# Fitting a nanobody to a helical site, mutation by mutation

An arginine stands out from one of the helices of our target, a eukaryotic phosphoglycerate mutase family protein. Its long side chain offers a binder both a surface to lean on and a positive charge to pair with.

The target sequence: MNFLHRDKHADAHDQVTNAPHKAALSHELLASAASYEAMKAYEKHVQEQGHPDDHAKAKEILATLSGGFVDRMVETKGLDAIDKEKAKRQATAHTDSQLS

The starting binder, a 117-residue nanobody: DVQLVESGGGVVQPGGSLRLSCVASGYISSAYTMGWYRQAPGKEREKVAHILGSSITYYADSAKGRFTISRDESKNTVYLQMNSLRPEDTAAYYCRAYDLIDDVSYWGQGTLVTVSS

All structures and changes in binding described here are computed, and none has been checked by measurement. Residues are numbered sequentially along each chain, without an antibody numbering scheme.

That arginine is Arg72. At the start, it pairs with Asp99 and Asp102 in the nanobody's third binding loop, CDR3. CDR1 lies near target Gly68, while CDR2 reaches from target Gln49 to Leu65. Each trial mutates the parent sequence, meaning the best design so far, and is compared with it.

## Trial 1: I56L/D103E

In the I56L/D103E variant, recognition of the target is predicted to stay intact. In CDR2, Leu56 rests against target Glu60 and Ile61 as isoleucine does, and also reaches Lys57. In CDR3, the longer Glu103 still lies against target Lys44, although binder Leu100 loses its backbone hydrogen bond to that lysine. Both swaps conserve side-chain chemistry, and neither is kept.

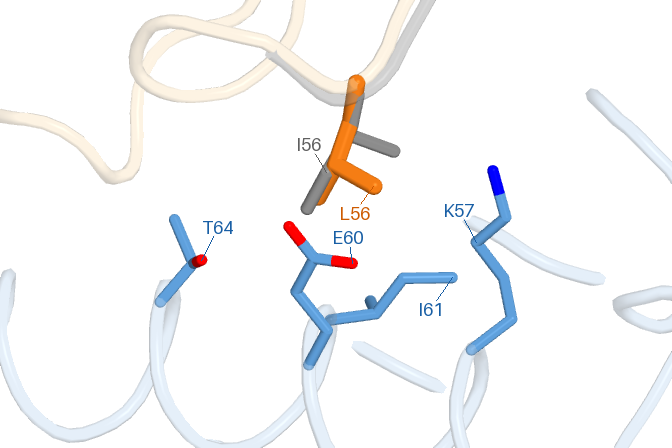
I56L, with the old side chain in gray, the new one in orange, and target Lys57, Glu60, Ile61 and Thr64 in blue. Each close-up shows one of several predicted models, with close polar atoms joined by dashes; the text counts only contacts that most of the models share.

## Trial 2: Y27R/Y58F

Predicted affinity increases following Y27R/Y58F. In CDR1, Tyr27 lies against target Arg72 and Glu75, whereas Arg27 only grazes Glu75. In CDR2, removing the hydroxyl shifts residue 58 from target Gln49 to His45 and Lys57.

Binder Lys47 and His50 gain hydrogen bonds to target Gln49 and His45, respectively, while binder Ser55 loses its bond to Glu60. The benefit could come from this rearrangement or from placing a positive charge near Glu75. Both mutations enter the parent sequence.

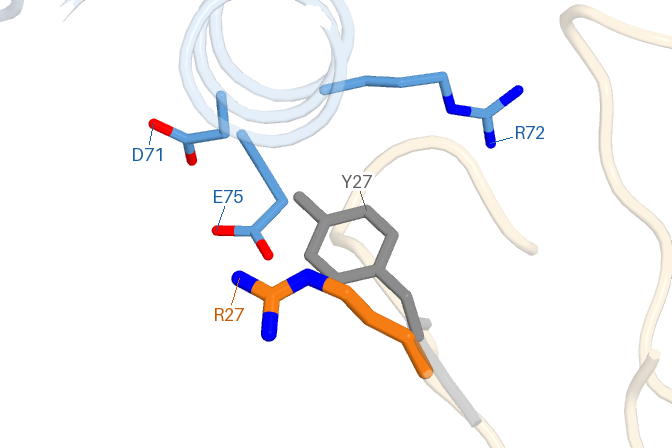
Y27R beside target Asp71, Arg72 and Glu75.

## Trial 3: A31N

With A31N in place, the model suggests that the nanobody binds better. Ala31, in CDR1, only brushes target Leu65, Gly68 and Arg72. Asn31 settles against Gly68 and hydrogen-bonds to the backbone of Leu65 and Phe69. Glycine leaves a helix's backbone unusually accessible, and the small amide seems to exploit that opening. A31N is carried forward.

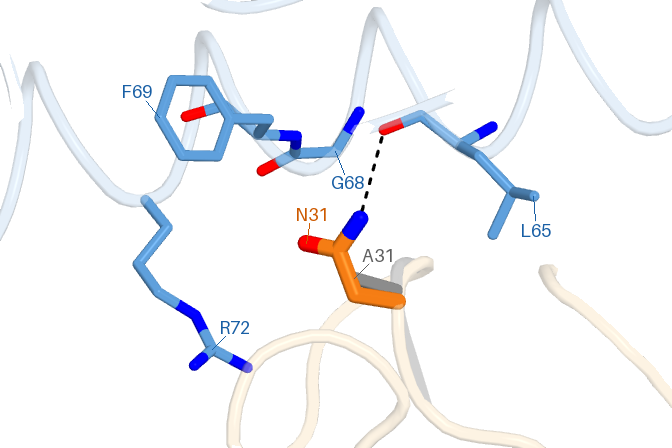
A31N beside target Leu65, Gly68, Phe69 and Arg72.

## Trial 4: N31D

Once N31D is introduced, the predicted interaction weakens. Asp31 touches target Leu65 and Gly68 and gains a salt bridge to Arg72, but the hydrogen bonds to the target backbone disappear. Aspartate has nearly the shape of asparagine without its hydrogen-bond donor, so those bonds appear to be worth more here than an added charge pair. Asn31 stays.

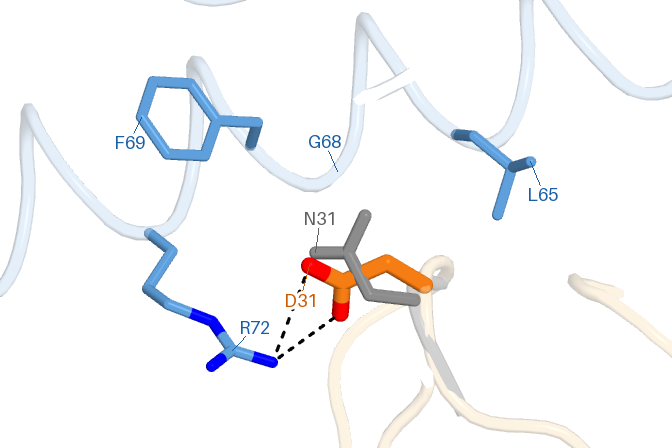
N31D with target Leu65, Gly68, Phe69 and Arg72.

## Trial 5: S29D/I101V

In the S29D/I101V variant, computed binding is stronger than in the parent sequence. Ser29, in CDR1, hardly reaches target Arg72, while Asp29 forms a salt bridge with it. In CDR3, the smaller Val101 keeps isoleucine's contacts with target Glu37, Phe69 and Arg72 and adds a backbone hydrogen bond to Lys44. Its neighbor Leu100 now meets target Ala41.

Charge pairing, a closer-seated loop or both may be responsible. The pair joins the parent sequence.

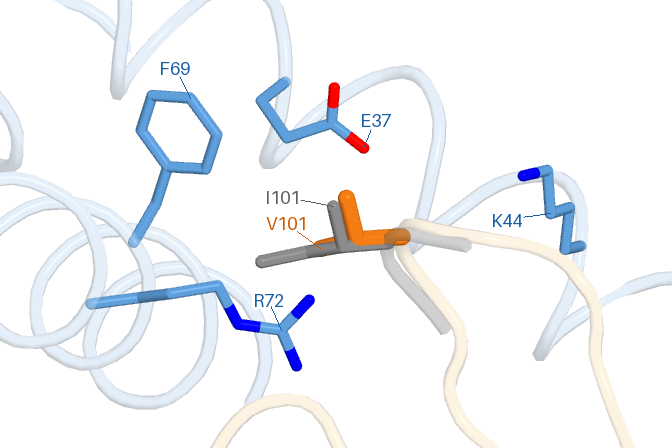
I101V among target Glu37, Lys44, Phe69 and Arg72.

## Trial 6: D99N/D103E

The computed verdict on D99N/D103E is unfavorable. Neutral Asn99 gives up the salt bridge to target Arg72 and finds no lasting partner. Binder Asp29 loses its bridge too, and Asn31 loses part of its hold on the helix. Glu103 gains a salt bridge to target Lys44, which apparently cannot compensate. Since D103E also appears in the neutral first trial, D99N is the likelier cause. Neither is kept.

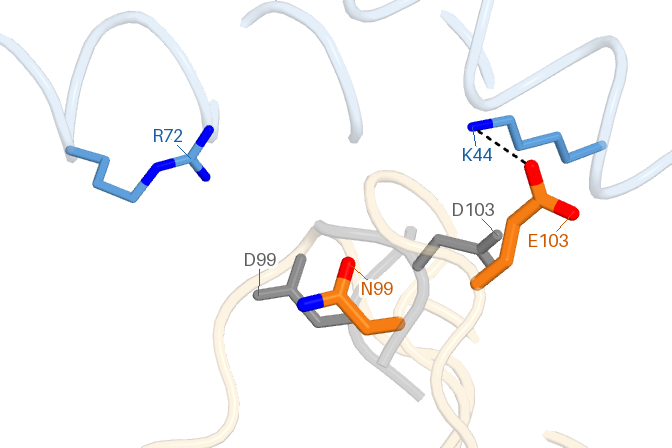
D103E and D99N with target Lys44 and Arg72.

## Trial 7: R27G/N31D

In the R27G/N31D variant, predicted recognition is far poorer. Arg27 forms a salt bridge with target Glu75 in the current parent sequence, and glycine removes it. Asp31 again trades backbone hydrogen bonds for a bridge to target Arg72, while binder Asp99 loses its own, perhaps through competition. Binder Asp103 pairs with target Lys44 but also nears the like-charged Glu48.

N31D is already unfavorable alone, and losing Arg27 may compound it. Both mutations are dropped.

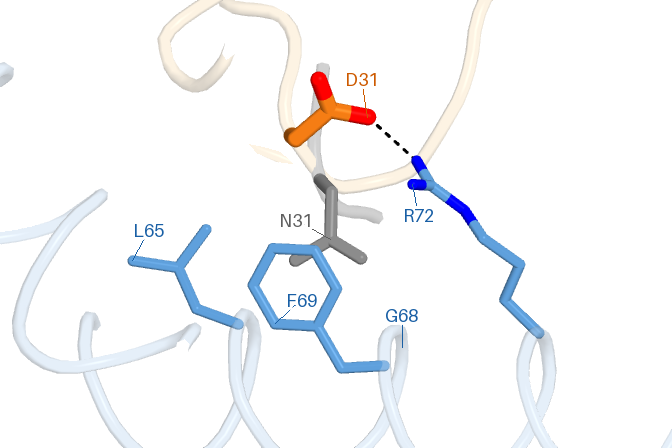
N31D near target Leu65, Gly68, Phe69 and Arg72.

## Trial 8: L100I

Predicted affinity falls sharply following L100I. Leu100, in CDR3, nestles against target Ala41, Lys44 and His45. Isoleucine keeps the Ala41 contact and the backbone hydrogen bond to Lys44 but loses the remaining packing, and binder Val101 comes away from target Phe69. Isoleucine is just as large and similarly hydrophobic, but it branches closer to the backbone, which points to shape as the problem. Leu100 stays.

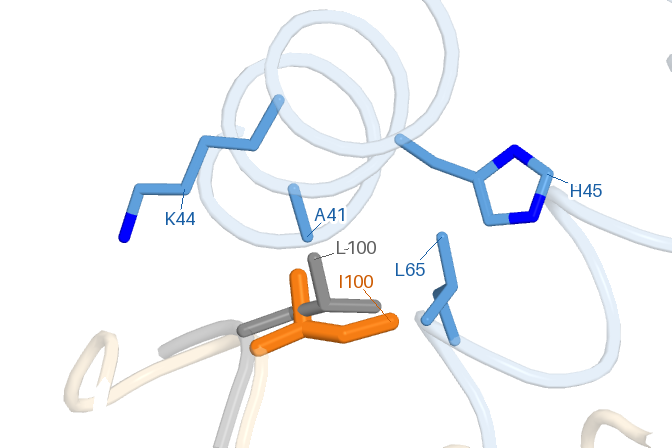
L100I among target Ala41, Lys44, His45 and Leu65.

## Trial 9: H50T/F58V

With H50T/F58V in place, the nanobody is expected to bind about as well as before. Both smaller CDR2 residues let go of target His45, and Val58 also leaves Lys57 and Ile61. Both still touch target Gln49, to which Thr50 now hydrogen-bonds, and binder Ser55 regains its bond to Glu60. These polar contacts may offset the lost packing. The parent sequence is unchanged.

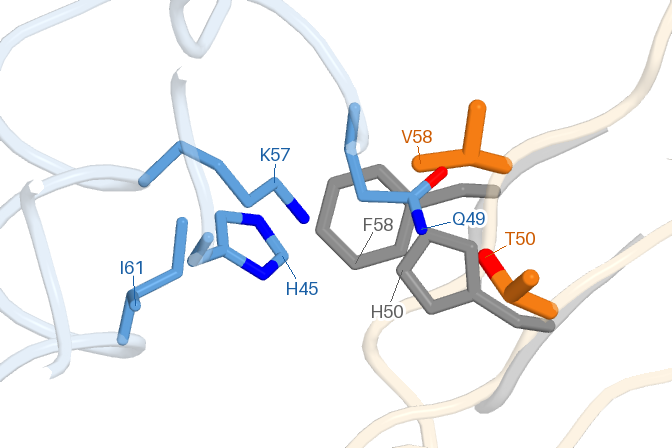
F58V and H50T with target His45, Gln49, Lys57 and Ile61.

## Trial 10: F58S/R96Y

Once F58S/R96Y is introduced, the modelled interaction persists at about the same strength. Ser58 replaces the ring's broad packing with a hydrogen bond to target Gln49. In CDR3, Tyr96 replaces a salt bridge to target Glu48 with a hydrogen bond and packing against the same residue. These polar target residues seem to accept several kinds of partner. Neither mutation is adopted.

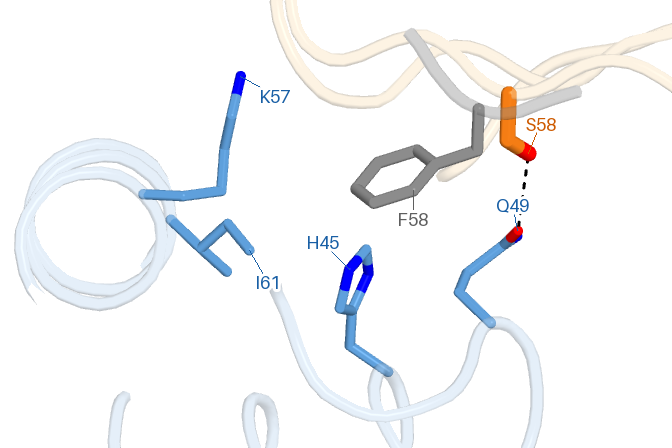
F58S beside target His45, Gln49, Lys57 and Ile61.

## Trial 11: I56V

In the I56V variant, predicted binding is about as strong as in the parent sequence. One carbon shorter, Val56 keeps target Glu60 but no longer reaches Ile61 or Thr64. Binder Leu52 picks up Thr64, possibly making up the difference. Together with the first trial, this suggests that position 56 tolerates different aliphatic shapes. Ile56 remains.

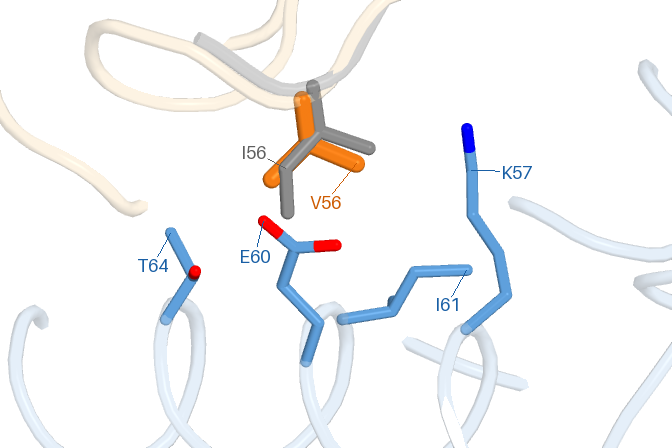
I56V beside target Lys57, Glu60, Ile61 and Thr64.

## Trial 12: D29E/Y98F

D29E/Y98F is predicted to be detrimental. Glu29 still touches target Arg72 but no longer forms the salt bridge, and nearby binder Asn31 loses its hydrogen bonds to the target backbone. In CDR3, Phe98 keeps tyrosine's contact with target Glu48 and adds Lys44. The longer acid may push CDR1 out of register, though neither mutation is tested alone. Both are discarded.

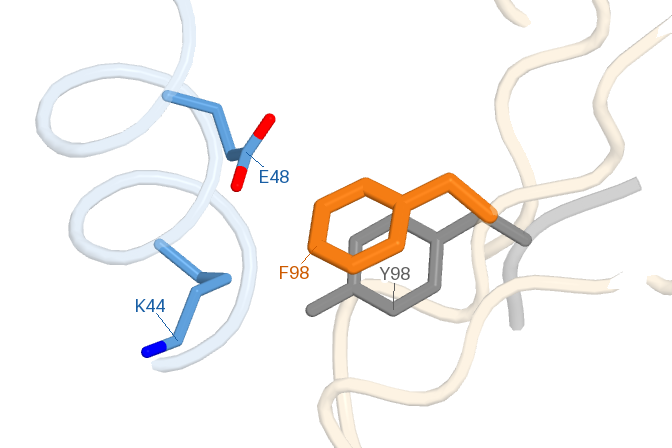
Y98F with target Lys44 and Glu48.

## Trial 13: L52G

In the L52G variant, recognition is predicted to be much poorer. Leu52, in CDR2, covers target Ile61 and Leu65, hydrophobic residues one helical turn apart. The variant cannot be placed reliably on the target, so its contacts are unknown. Removing the side chain plausibly uncovers this patch and loosens the loop. Leu52 stays.

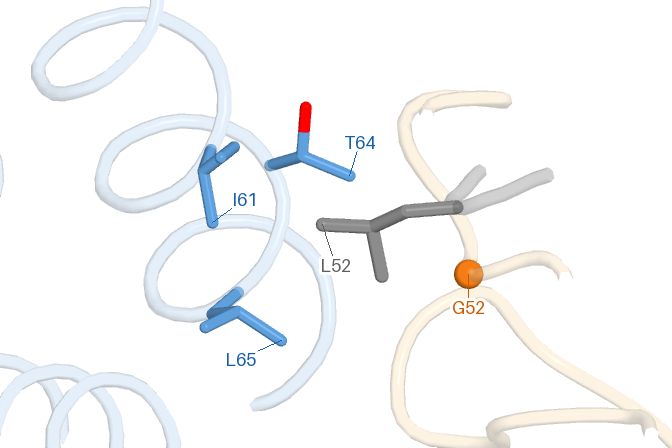
L52G beside target Ile61, Thr64 and Leu65.

## Trial 14: S55F/L100Y

Computed affinity drops steeply following S55F/L100Y. Ser55, in CDR2, only skims target Glu60, and Phe55 finds no stable contact. Tyr100 keeps leucine's packing partners and extends to target Leu65, but binder residues 100 and 101 lose their backbone hydrogen bonds to Lys44. Binder His50 also loses its bond to target His45. The bulky tyrosine may prop CDR3 out of position, although Phe55 could contribute. Neither is kept.

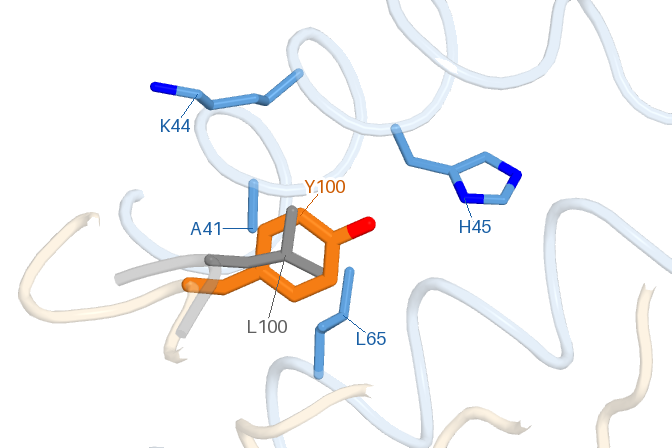
L100Y among target Ala41, Lys44, His45 and Leu65.

## Trial 15: L52R/D103N

With L52R/D103N in place, the nanobody is expected to bind far worse. No trustworthy bound structure emerges, so any explanation rests on the old contacts. Arg52 would bring a charge onto hydrophobic target Ile61 and Leu65, while Asn103 would remove a negative charge beside target Lys44. The L52G result makes losing leucine the leading suspect. The parent sequence stands.

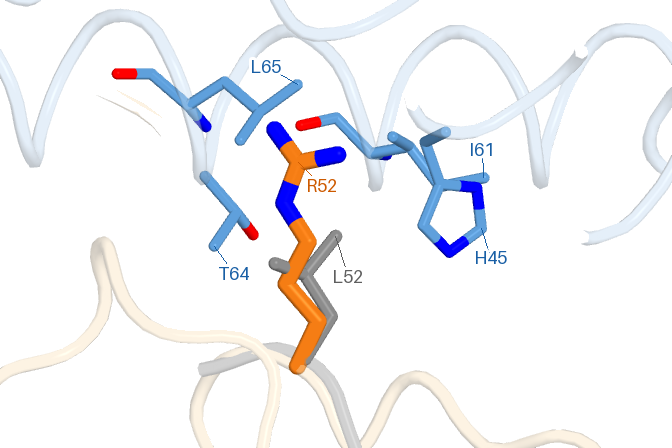
L52R laid onto the parent's pose, with target His45, Ile61, Thr64 and Leu65.

## Trial 16: Y98N

Once Y98N is introduced, predicted binding is essentially unaltered. Tyr98 leans on target Glu48, which Asn98 scarcely reaches, so the ring seems dispensable. Binder Leu100 also loses its contacts with target Ala41 and Lys44, including the backbone hydrogen bond. The contacts do not explain why that is tolerated here. Tyr98 remains.

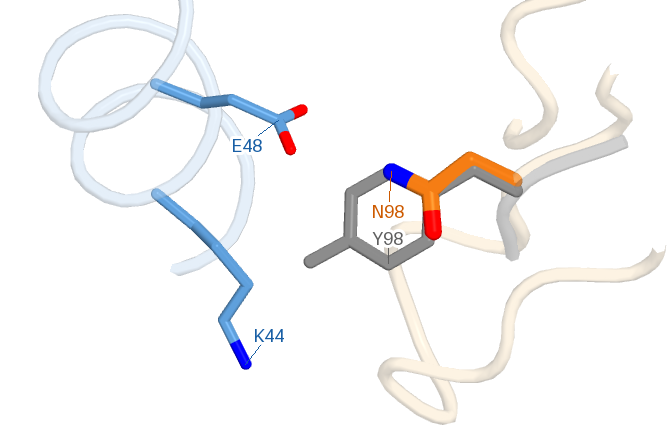
Y98N with target Lys44 and Glu48.

## Trial 17: S30G/L100N

In the S30G/L100N variant, modelled binding is far weaker than in the parent sequence. Residue 30, in CDR1, makes only glancing contact before and after. Asn100 abandons target Ala41, Lys44 and His45 for Leu65, and CDR3 loses its backbone hydrogen bonds to Lys44. A polar amide is probably a poor substitute for leucine's hydrocarbon surface, though added flexibility from Gly30 may also matter. Both are dropped.

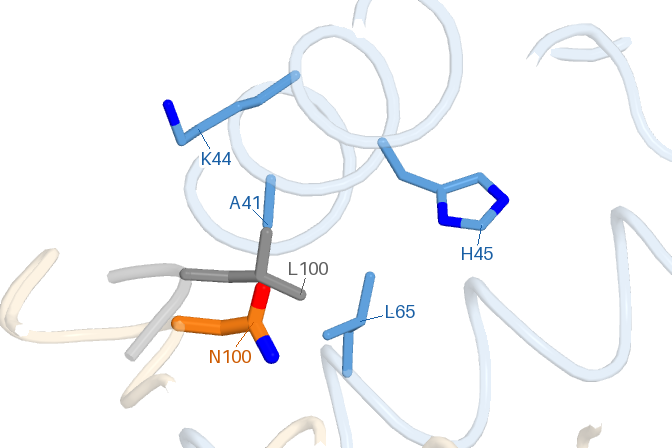
L100N among target Ala41, Lys44, His45 and Leu65.

## Trial 18: L100Y

The prediction for L100Y alone is strongly unfavorable. Tyr100 touches target Ala41 and Leu65 but loses leucine's packing against Lys44 and His45. As in trial 14, the CDR3 backbone bonds to Lys44 disappear, along with the bond from binder His50 to His45. Tyrosine is therefore enough to cause a large predicted loss without S55F, probably because its ring fits poorly in a space that suits leucine. Leu100 stays.

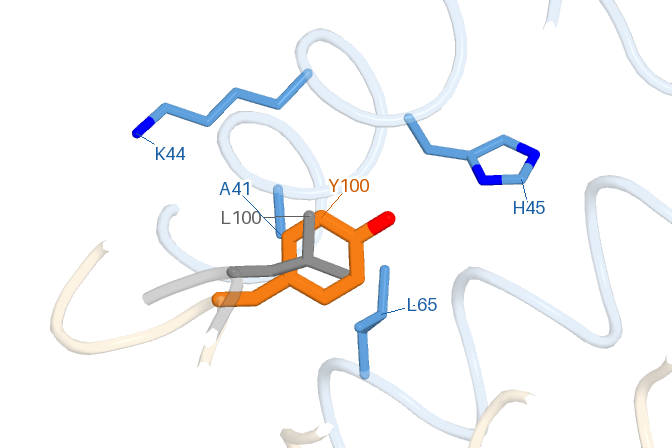
L100Y beside target Ala41, Lys44, His45 and Leu65.

## The resulting design

The best design is the one from trial 5, carrying Y27R/S29D/A31N/Y58F/I101V. It is predicted to bind far better than the starting nanobody, and its interface is modelled with confidence.

Its sequence: DVQLVESGGGVVQPGGSLRLSCVASGRIDSNYTMGWYRQAPGKEREKVAHILGSSITFYADSAKGRFTISRDESKNTVYLQMNSLRPEDTAAYYCRAYDLVDDVSYWGQGTLVTVSS

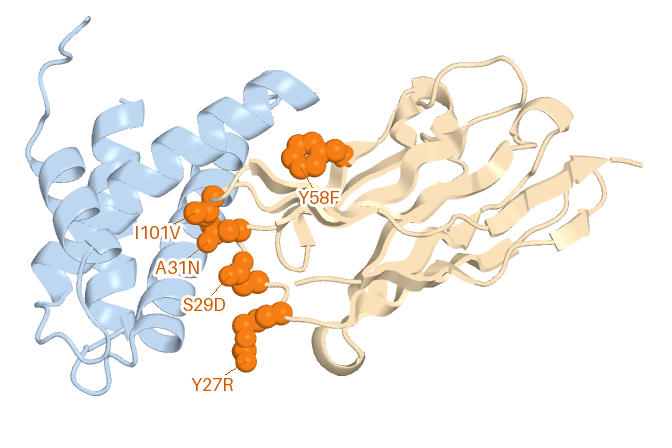
The whole complex, with the target in pale blue, the binder in pale orange and the side chains that differ from the start as orange spheres.

## What this target wants from a binder

The predictions favor leucine anchors at binder position 52, over target Ile61 and Leu65, and at position 100, against target Ala41, Lys44 and His45. They also favor asparagine at 31, where its amide can reach the target backbone around Gly68.

Around target Arg72, the favored arrangement has aspartates at binder positions 29, 99 and 102, with Val101 packed alongside and Arg27 paired with target Glu75. This evidence is less direct, since those positions change only in paired mutations and Asp102 is never varied. Binder positions 50, 56, 58, 96 and 98 look more forgiving, at least in the combinations tried.

The predictions argue against removing the side chain at 52 or giving it a charge, and against a differently branched, aromatic or polar residue at 100. Lengthening Asp29 or neutralizing Asp99 also looks risky. At 31 they disfavor aspartate even though it adds a salt bridge, and prefer the neutral amide that bonds to the target's backbone.